Target, the endonuclease domain of the replication-associated protein (Rep) of beak and feather disease virus: GSGCRRWCFTLNNPTDGEIEFVRSLGPDEFYYAIVGREKGEQGTPHLQGYFHFKNKKRLSALKKLLPRAHFERAKGSDADNEKYCSKEGDVILTLGIV

Starting binder, a nanobody of 120 residues: QVQLVESGGGMVQPGGSLRLSCAASGFTFSKYLMSWVRRAPGKGPEWVSSITQDAELILYADSVKGRFTISRDNAKNTLYLQMNSLKPEDTALYYCAKLDFSTPPGRIDWGQGTQVTVSS

Predicted complex (target, then binder):
Amino acid sequence: GSGCRRWCFTLNNPTDGEIEFVRSLGPDEFYYAIVGREKGEQGTPHLQGYFHFKNKKRLSALKKLLPRAHFERAKGSDADNEKYCSKEGDVILTLGIV
Amino acid sequence: QVQLVESGGGMVQPGGSLRLSCAASGFTFSKYLMSWVRRAPGKGPEWVSSITQDAELILYADSVKGRFTISRDNAKNTLYLQMNSLKPEDTALYYCAKLDFSTPPGRIDWGQGTQVTVSS
């Protein structure tokens, strides 16, 4: 099946376990990654993330990693997504450089 | 009942190698994301590596990049960690972990751990 190297995701109401797992990710599979903590319009906490993998990954692989996250293929550059995922200032993961 | 039994730890000199194994039982091993986690003396848990059910996605902590290789054999219900170029800072109790984040608050099952000691 088709895959993609660049993914955006959201994860609503992240648990402490999910947050700590995300914090623990290392750079080996990524050219770049950034995840920020944000709040939605209703004050609902969520993670806003961007993964740029070195190799194509299918959605099914990402859902095995973070099953409650909503993933979409990314449209902007690494720099666009850095700005977007860091817009609320609470960044919990940064791997690689733009 | 979930059982995870780690083995293969020991004492090695810097630069040495060890291969850790984790025998899994009491659940369908092939359906779960598996991880290695270590705990050094006086420190909290540190995630080392994760591998998805079909090994399509493999992730490593920066501190072990290029030196450690995670793998799994779903037919044998076994998780592995090949550790090369070992350093004193790799000294820790190494745990096999079964992760299930599909429902809040999530569930992590741990083994008893296997001790790795790297010293001259």

The site lay across two helical stretches of the target, one carrying G17, E18, E20, F21 and S24, the other A61, L62, K64 and L65. Target L25, F30 and F53 added hydrophobic surface, while loops supplied polar and charged residues such as T15, D28, E29, K57 and R68. Numbering here is sequential along each chain and follows no antibody scheme.

Nothing was measured in the lab: the structures were predicted, and each effect was judged from the modelled interface. Every variant was made from the parent, meaning the best design up to that point, and compared with it.

For predicted binding to the target, S102W/P104Q/P105T was harmful. These swaps put a bulky tryptophan into the binder's CDR3 and removed two prolines, presumably loosening the loop. Neither the starting design nor this variant could be placed reliably on the target, so no contacts explained the loss. The starting design remained the parent.

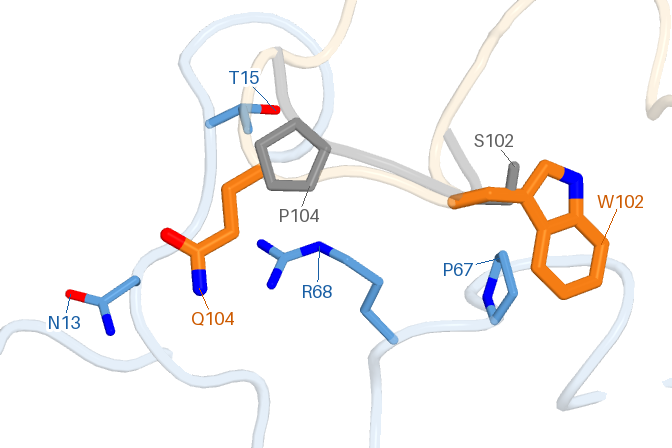
P104Q and S102W beside target N13, T15, P67 and R68, with old side chains in gray, new ones in orange and target residues in blue. The close-ups each come from a single predicted structure, whose polar contacts are dashed; some don't hold up in repeat predictions, and the text doesn't count them.

Next came L57I/P104R/P105T. Predicted binding was enhanced, and the binder now settled into a defined pose. In CDR2, I57 rested against target K57, A61 and L65, a reasonable home for an aliphatic side chain. In CDR3, R104 lay against target N13 and R68, despite sharing the latter's positive charge, and T105 grazed target T15. No single swap could be credited, and all three passed into the new parent.

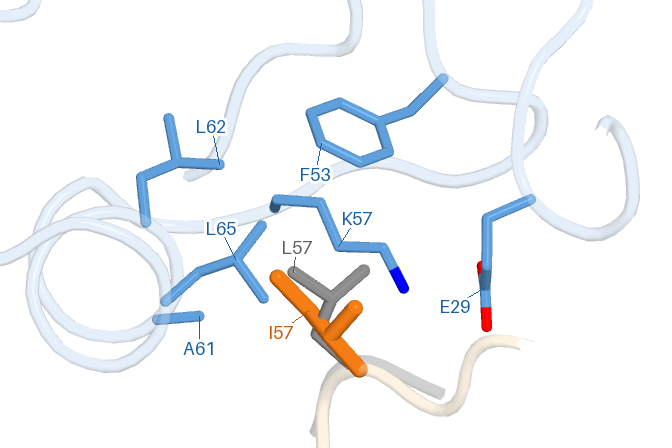
L57I among target E29, F53, K57, A61, L62 and L65.

In the model, E56D/S102T appeared to be about neutral. The shorter acid at binder position 56 kept the backbone hydrogen bond to target K57 and the contact with A61, and added a salt bridge to target K64. Binder T102 leaned on target P67, which the serine had only brushed. Elsewhere, binder T103 gained a backbone hydrogen bond to target R68, while binder W47 left target F21. The gains and losses may have cancelled, and neither swap was kept.

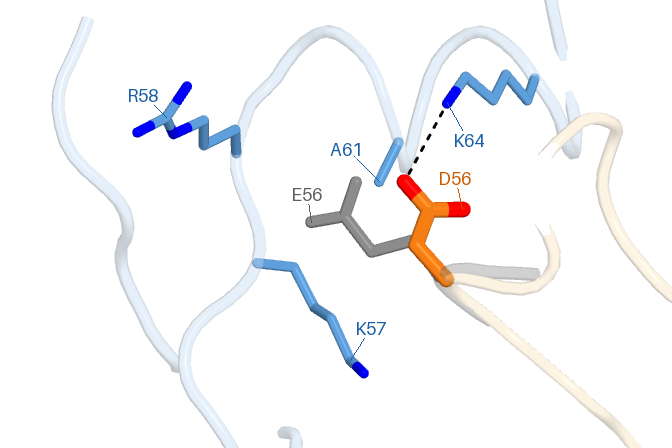
E56D with target K57, R58, A61 and K64.

After L59R/F101H/G106Y, the predicted affinity was far lower, and the pose became uncertain. In the parent, binder L59 had nestled against target L25, E29 and F30, and binder F101 against target G17, E18, F21 and P67. Putting a charge and a more polar ring into these partly hydrophobic surroundings was a likely cost, although tyrosine in place of glycine might also have crowded CDR3.

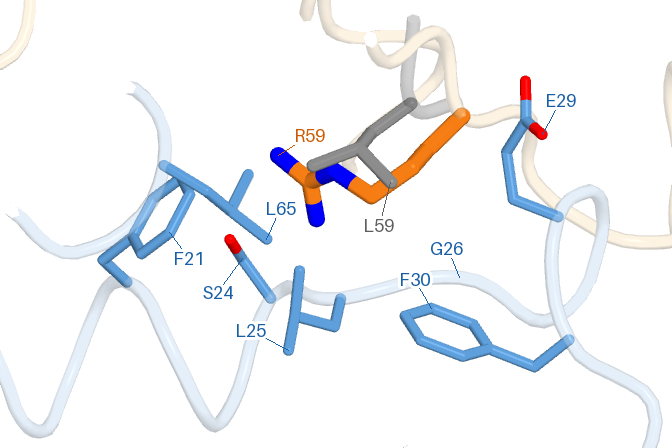
L59R with target F21, L25, E29, F30 and L65.

Under R104E/G106S, the computed affinity moved upward. Binder E104 still lay against target R68, but without the arginine's like charge. Binder S106 packed against target T15 and hydrogen-bonded to it, where glycine had hardly reached, and binder T103 gained a backbone hydrogen bond to target R68. Relief of repulsion and the new polar contacts could both have helped. This variant became the parent.

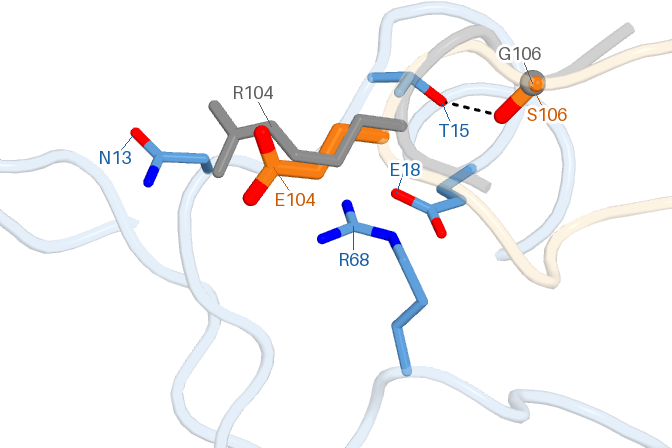
R104E and G106S with target N13, T15, E18 and R68.

Q53Y/L99V/T103E was a slight regression from the parent in predicted binding. Binder Y53 touched target K64 as glutamine had, and binder E103 kept the backbone bond to target R68, but the shorter V99 no longer reached target F21. Binder E56 gained a salt bridge to target K64, while CDR2 lost backbone hydrogen bonds to target K57 and E29. The exchange seemed mildly unfavorable, and the parent stood.

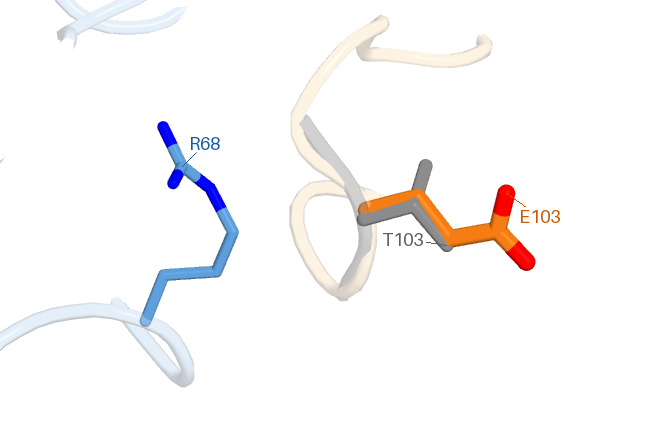
T103E beside target R68.

For modelled binding, E56D/I57L/E104Y was highly beneficial. Binder D56 made the same contacts as the glutamate. Leucine, restored at binder position 57, kept target K57, A61, L62 and L65 and also reached F53, perhaps because it branches farther from the backbone than isoleucine. Binder Y104 gave up target R68 to lie on G17 and hydrogen-bond to the backbone of F21. A glycine leaves a helix surface open, which may suit a flat ring.

The framework adjusted too, with binder W47 reaching target L25 and binder D62 pairing backbone to backbone with target S24. The three swaps shared the credit and were carried forward together as the new parent.

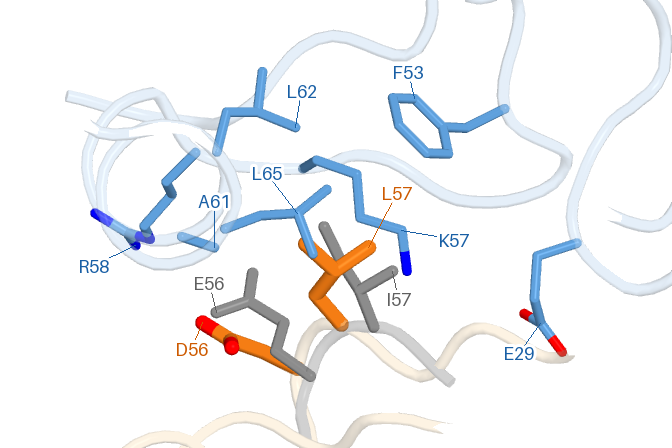
I57L and E56D with target F53, K57, R58, A61, L62 and L65.

The next variant carried K31E/Q53N/Y104R, and predicted binding was probably diminished. Binder position 31 made no lasting contact with either charge, and binder N53 replaced packing on target K64 with a hydrogen bond. Binder R104 abandoned the tyrosine's contacts for target T15 and the backbone of N13, close to the positive R68. That repulsion was a plausible cost, as was the lost backbone pairing between binder F101 and target E18. The swaps were not kept.

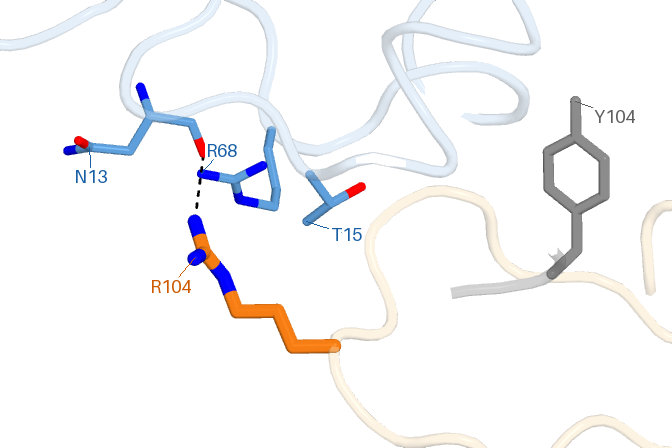
Y104R with target N13, T15 and R68, the parent superimposed on the variant's pose.

D56W/L57Q/T105A appeared to compromise predicted binding severely, leaving no trustworthy pose. Binder L57 had sat among target F53, A61, L62 and L65, where a polar glutamine would be expected to fit poorly. Tryptophan also added considerable bulk where binder D56 had met target K57 and A61, and alanine trimmed the threonine that had touched target G17 and E20. Any of these could have contributed.

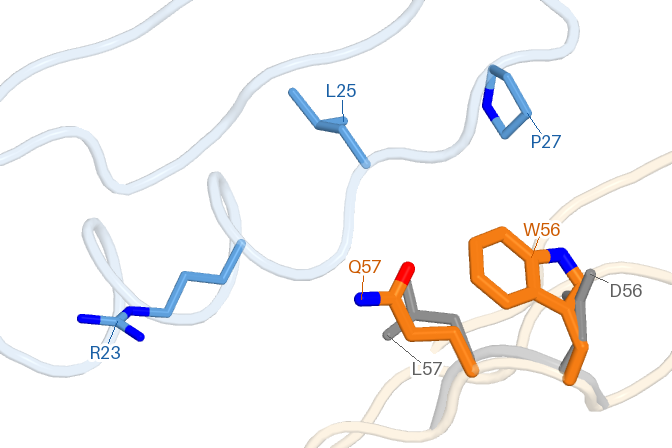
L57Q and D56W with target R23, L25 and P27, the parent superimposed on the variant's pose.

After F101Q/Y104H/T105H, the expected affinity was far lower, and again the binder could not be placed with confidence. Binder F101 had bridged target F21 and L65, while binder Y104 and T105 had covered the helix around target G17. Glutamine lacks the hydrophobic ring, and histidine cannot match the reach of a tyrosine hydroxyl, so CDR3 may have lost several holds at once.

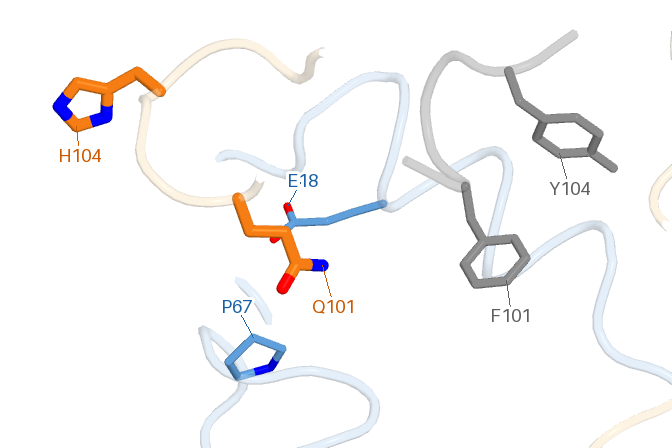
F101Q and Y104H with target E18 and P67, the parent superimposed on the variant's pose.

Under D56E/Y104R/T105I, the modelled affinity moved sharply downward, and the pose shifted. Binder E56 kept target A61 but lost the backbone bond to K57. Binder R104 ended up against the like-charged target R68, I105 found no steady partner, and binder W47 came away from target F21 and L25. Releasing the helix around target G17 may have let the whole binder slide.

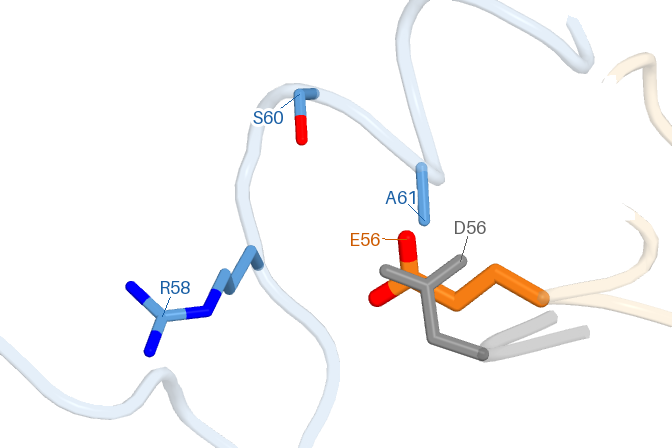
D56E with target R58, S60 and A61.

Q53Y/F101L/S102K was a large predicted regression from the parent, with no reliable pose. Tyrosine at binder position 53 had earlier been part of only a slight loss, so suspicion fell on CDR3. Leucine might not span target F21 and L65 as the phenylalanine had. Lysine put a long, positive side chain where a small serine had fitted against target T15 and E18, not far from R68.

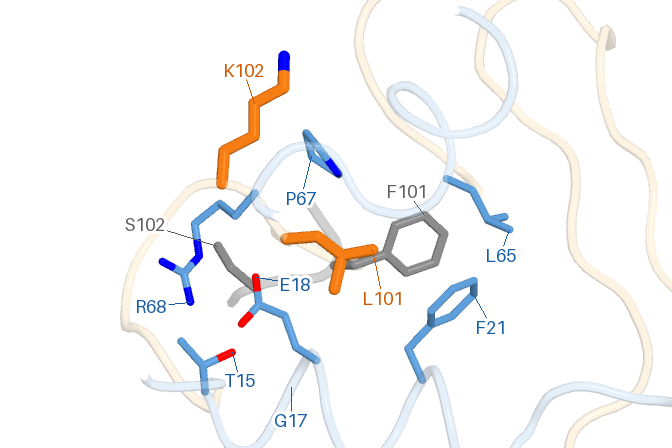
F101L and S102K with target T15, E18, F21, L65 and R68.

For computed binding, L33A/T103P/Y104E was very harmful. In CDR1, L33 had rested on target L65, whereas alanine only skimmed K64 and L65. Binder P103 picked up target R68, but E104 held no steady contact, and binder W47 lost target S24 and L25. Glutamate at 104 had been part of a gain when it replaced arginine. Here it displaced tyrosine, alongside a proline that may have reshaped the loop.

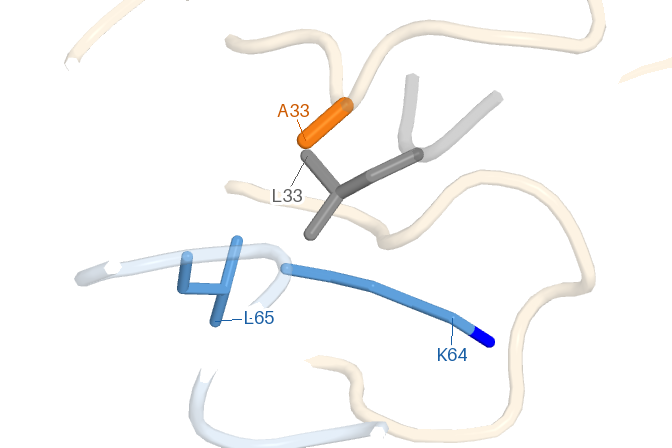
L33A beside target K64 and L65.

After D56E/L57I/Y104D, the predicted affinity was far lower. Binder E56 kept the local contacts, and I57 still reached target F53, though it traded target L62 for E29. Binder D104 merely brushed target T15 and R68. The pose shifted, drawing binder L59 off target F30 and L65. Losing the tyrosine was a plausible cause, and contact with target F53 was evidently not enough by itself.

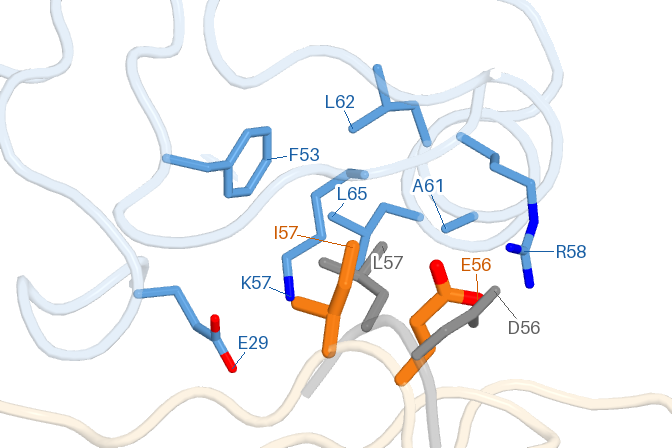
L57I and D56E with target E29, F53, K57, A61, L62 and L65.

L59M/S102H/T105Y appeared to compromise modelled binding badly. Binder M59 kept the leucine's hydrophobic partners and lost only target E29, and binder H102 kept the backbone bond to target T15. Binder Y105, however, lost the threonine's contacts with target G17 and E20, and its neighbor Y104 slipped from target G17 to D16. Binder D56 and L57 also lost contacts. Extra bulk in CDR3 may have disturbed the fit, although the methionine could not be ruled out.

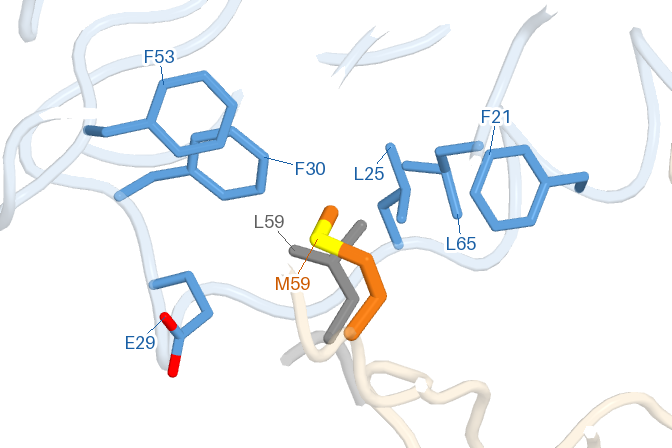
L59M with target F21, L25, E29, F30, F53 and L65.

Under K31D/D56E/L57I, the computed affinity moved steeply downward, even with binder Y104 retained. Binder position 31 still had no steady partner. Binder E56 gained a salt bridge to target R58, but I57 lost target F53. In the framework, binder D62 and G66 lost their backbone hydrogen bonds to target S24 and D28, respectively. Small changes of shape in CDR2 may have unseated the adjoining framework, though a longer-range effect of the charge reversal remained possible.

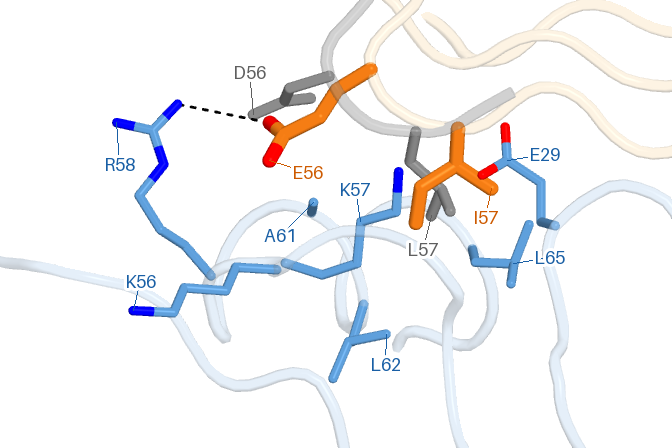
L57I and D56E with target E29, K57, R58, A61, L62 and L65.

The best design overall was the one produced by E56D/I57L/E104Y. It differed from the start by E56D/P104Y/P105T/G106S, had a confidently modelled interface and was predicted to bind far better.

Its sequence: QVQLVESGGGMVQPGGSLRLSCAASGFTFSKYLMSWVRRAPGKGPEWVSSITQDADLILYADSVKGRFTISRDNAKNTLYLQMNSLKPEDTALYYCAKLDFSTYTSRIDWGQGTQVTVSS

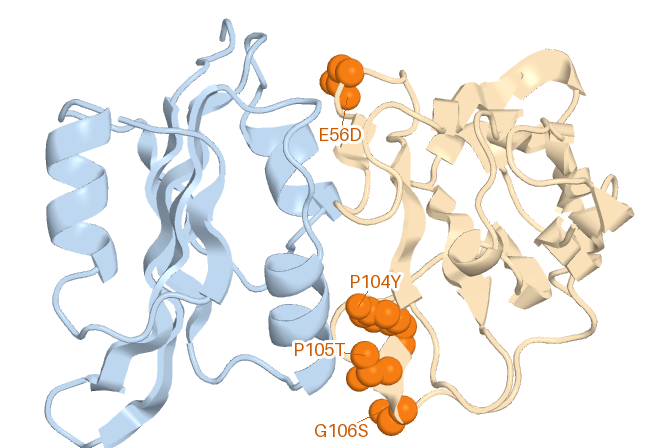
The whole final complex, with the target in pale blue, the binder in pale orange and the side chains that differ from the start as orange spheres.

The predictions favored a binder that covered the target's hydrophobic surface with closely fitting side chains, although swaps always came in groups and each single preference remained an inference. Binder L57 lay against target F53, A61, L62 and L65, binder L59 against target L25 and F30, and the aromatic F101 across target F21 and L65, supported by binder L33 and W47. Backbone hydrogen bonds from binder D56, Y60, D62 and G66 secured the edge. In CDR3, the predictions favored tyrosine at 104 over target G17, with small hydroxyl-bearing residues at 102, 105 and possibly 106.

They disfavored variants that made the hydrophobic positions polar or smaller, put bulk at binder 102 or 105, or replaced Y104, including with an arginine near target R68. Extra salt bridges from binder position 56 never accompanied a gain. What the predictions favored most was snug hydrophobic packing that left the surrounding backbone hydrogen bonds intact.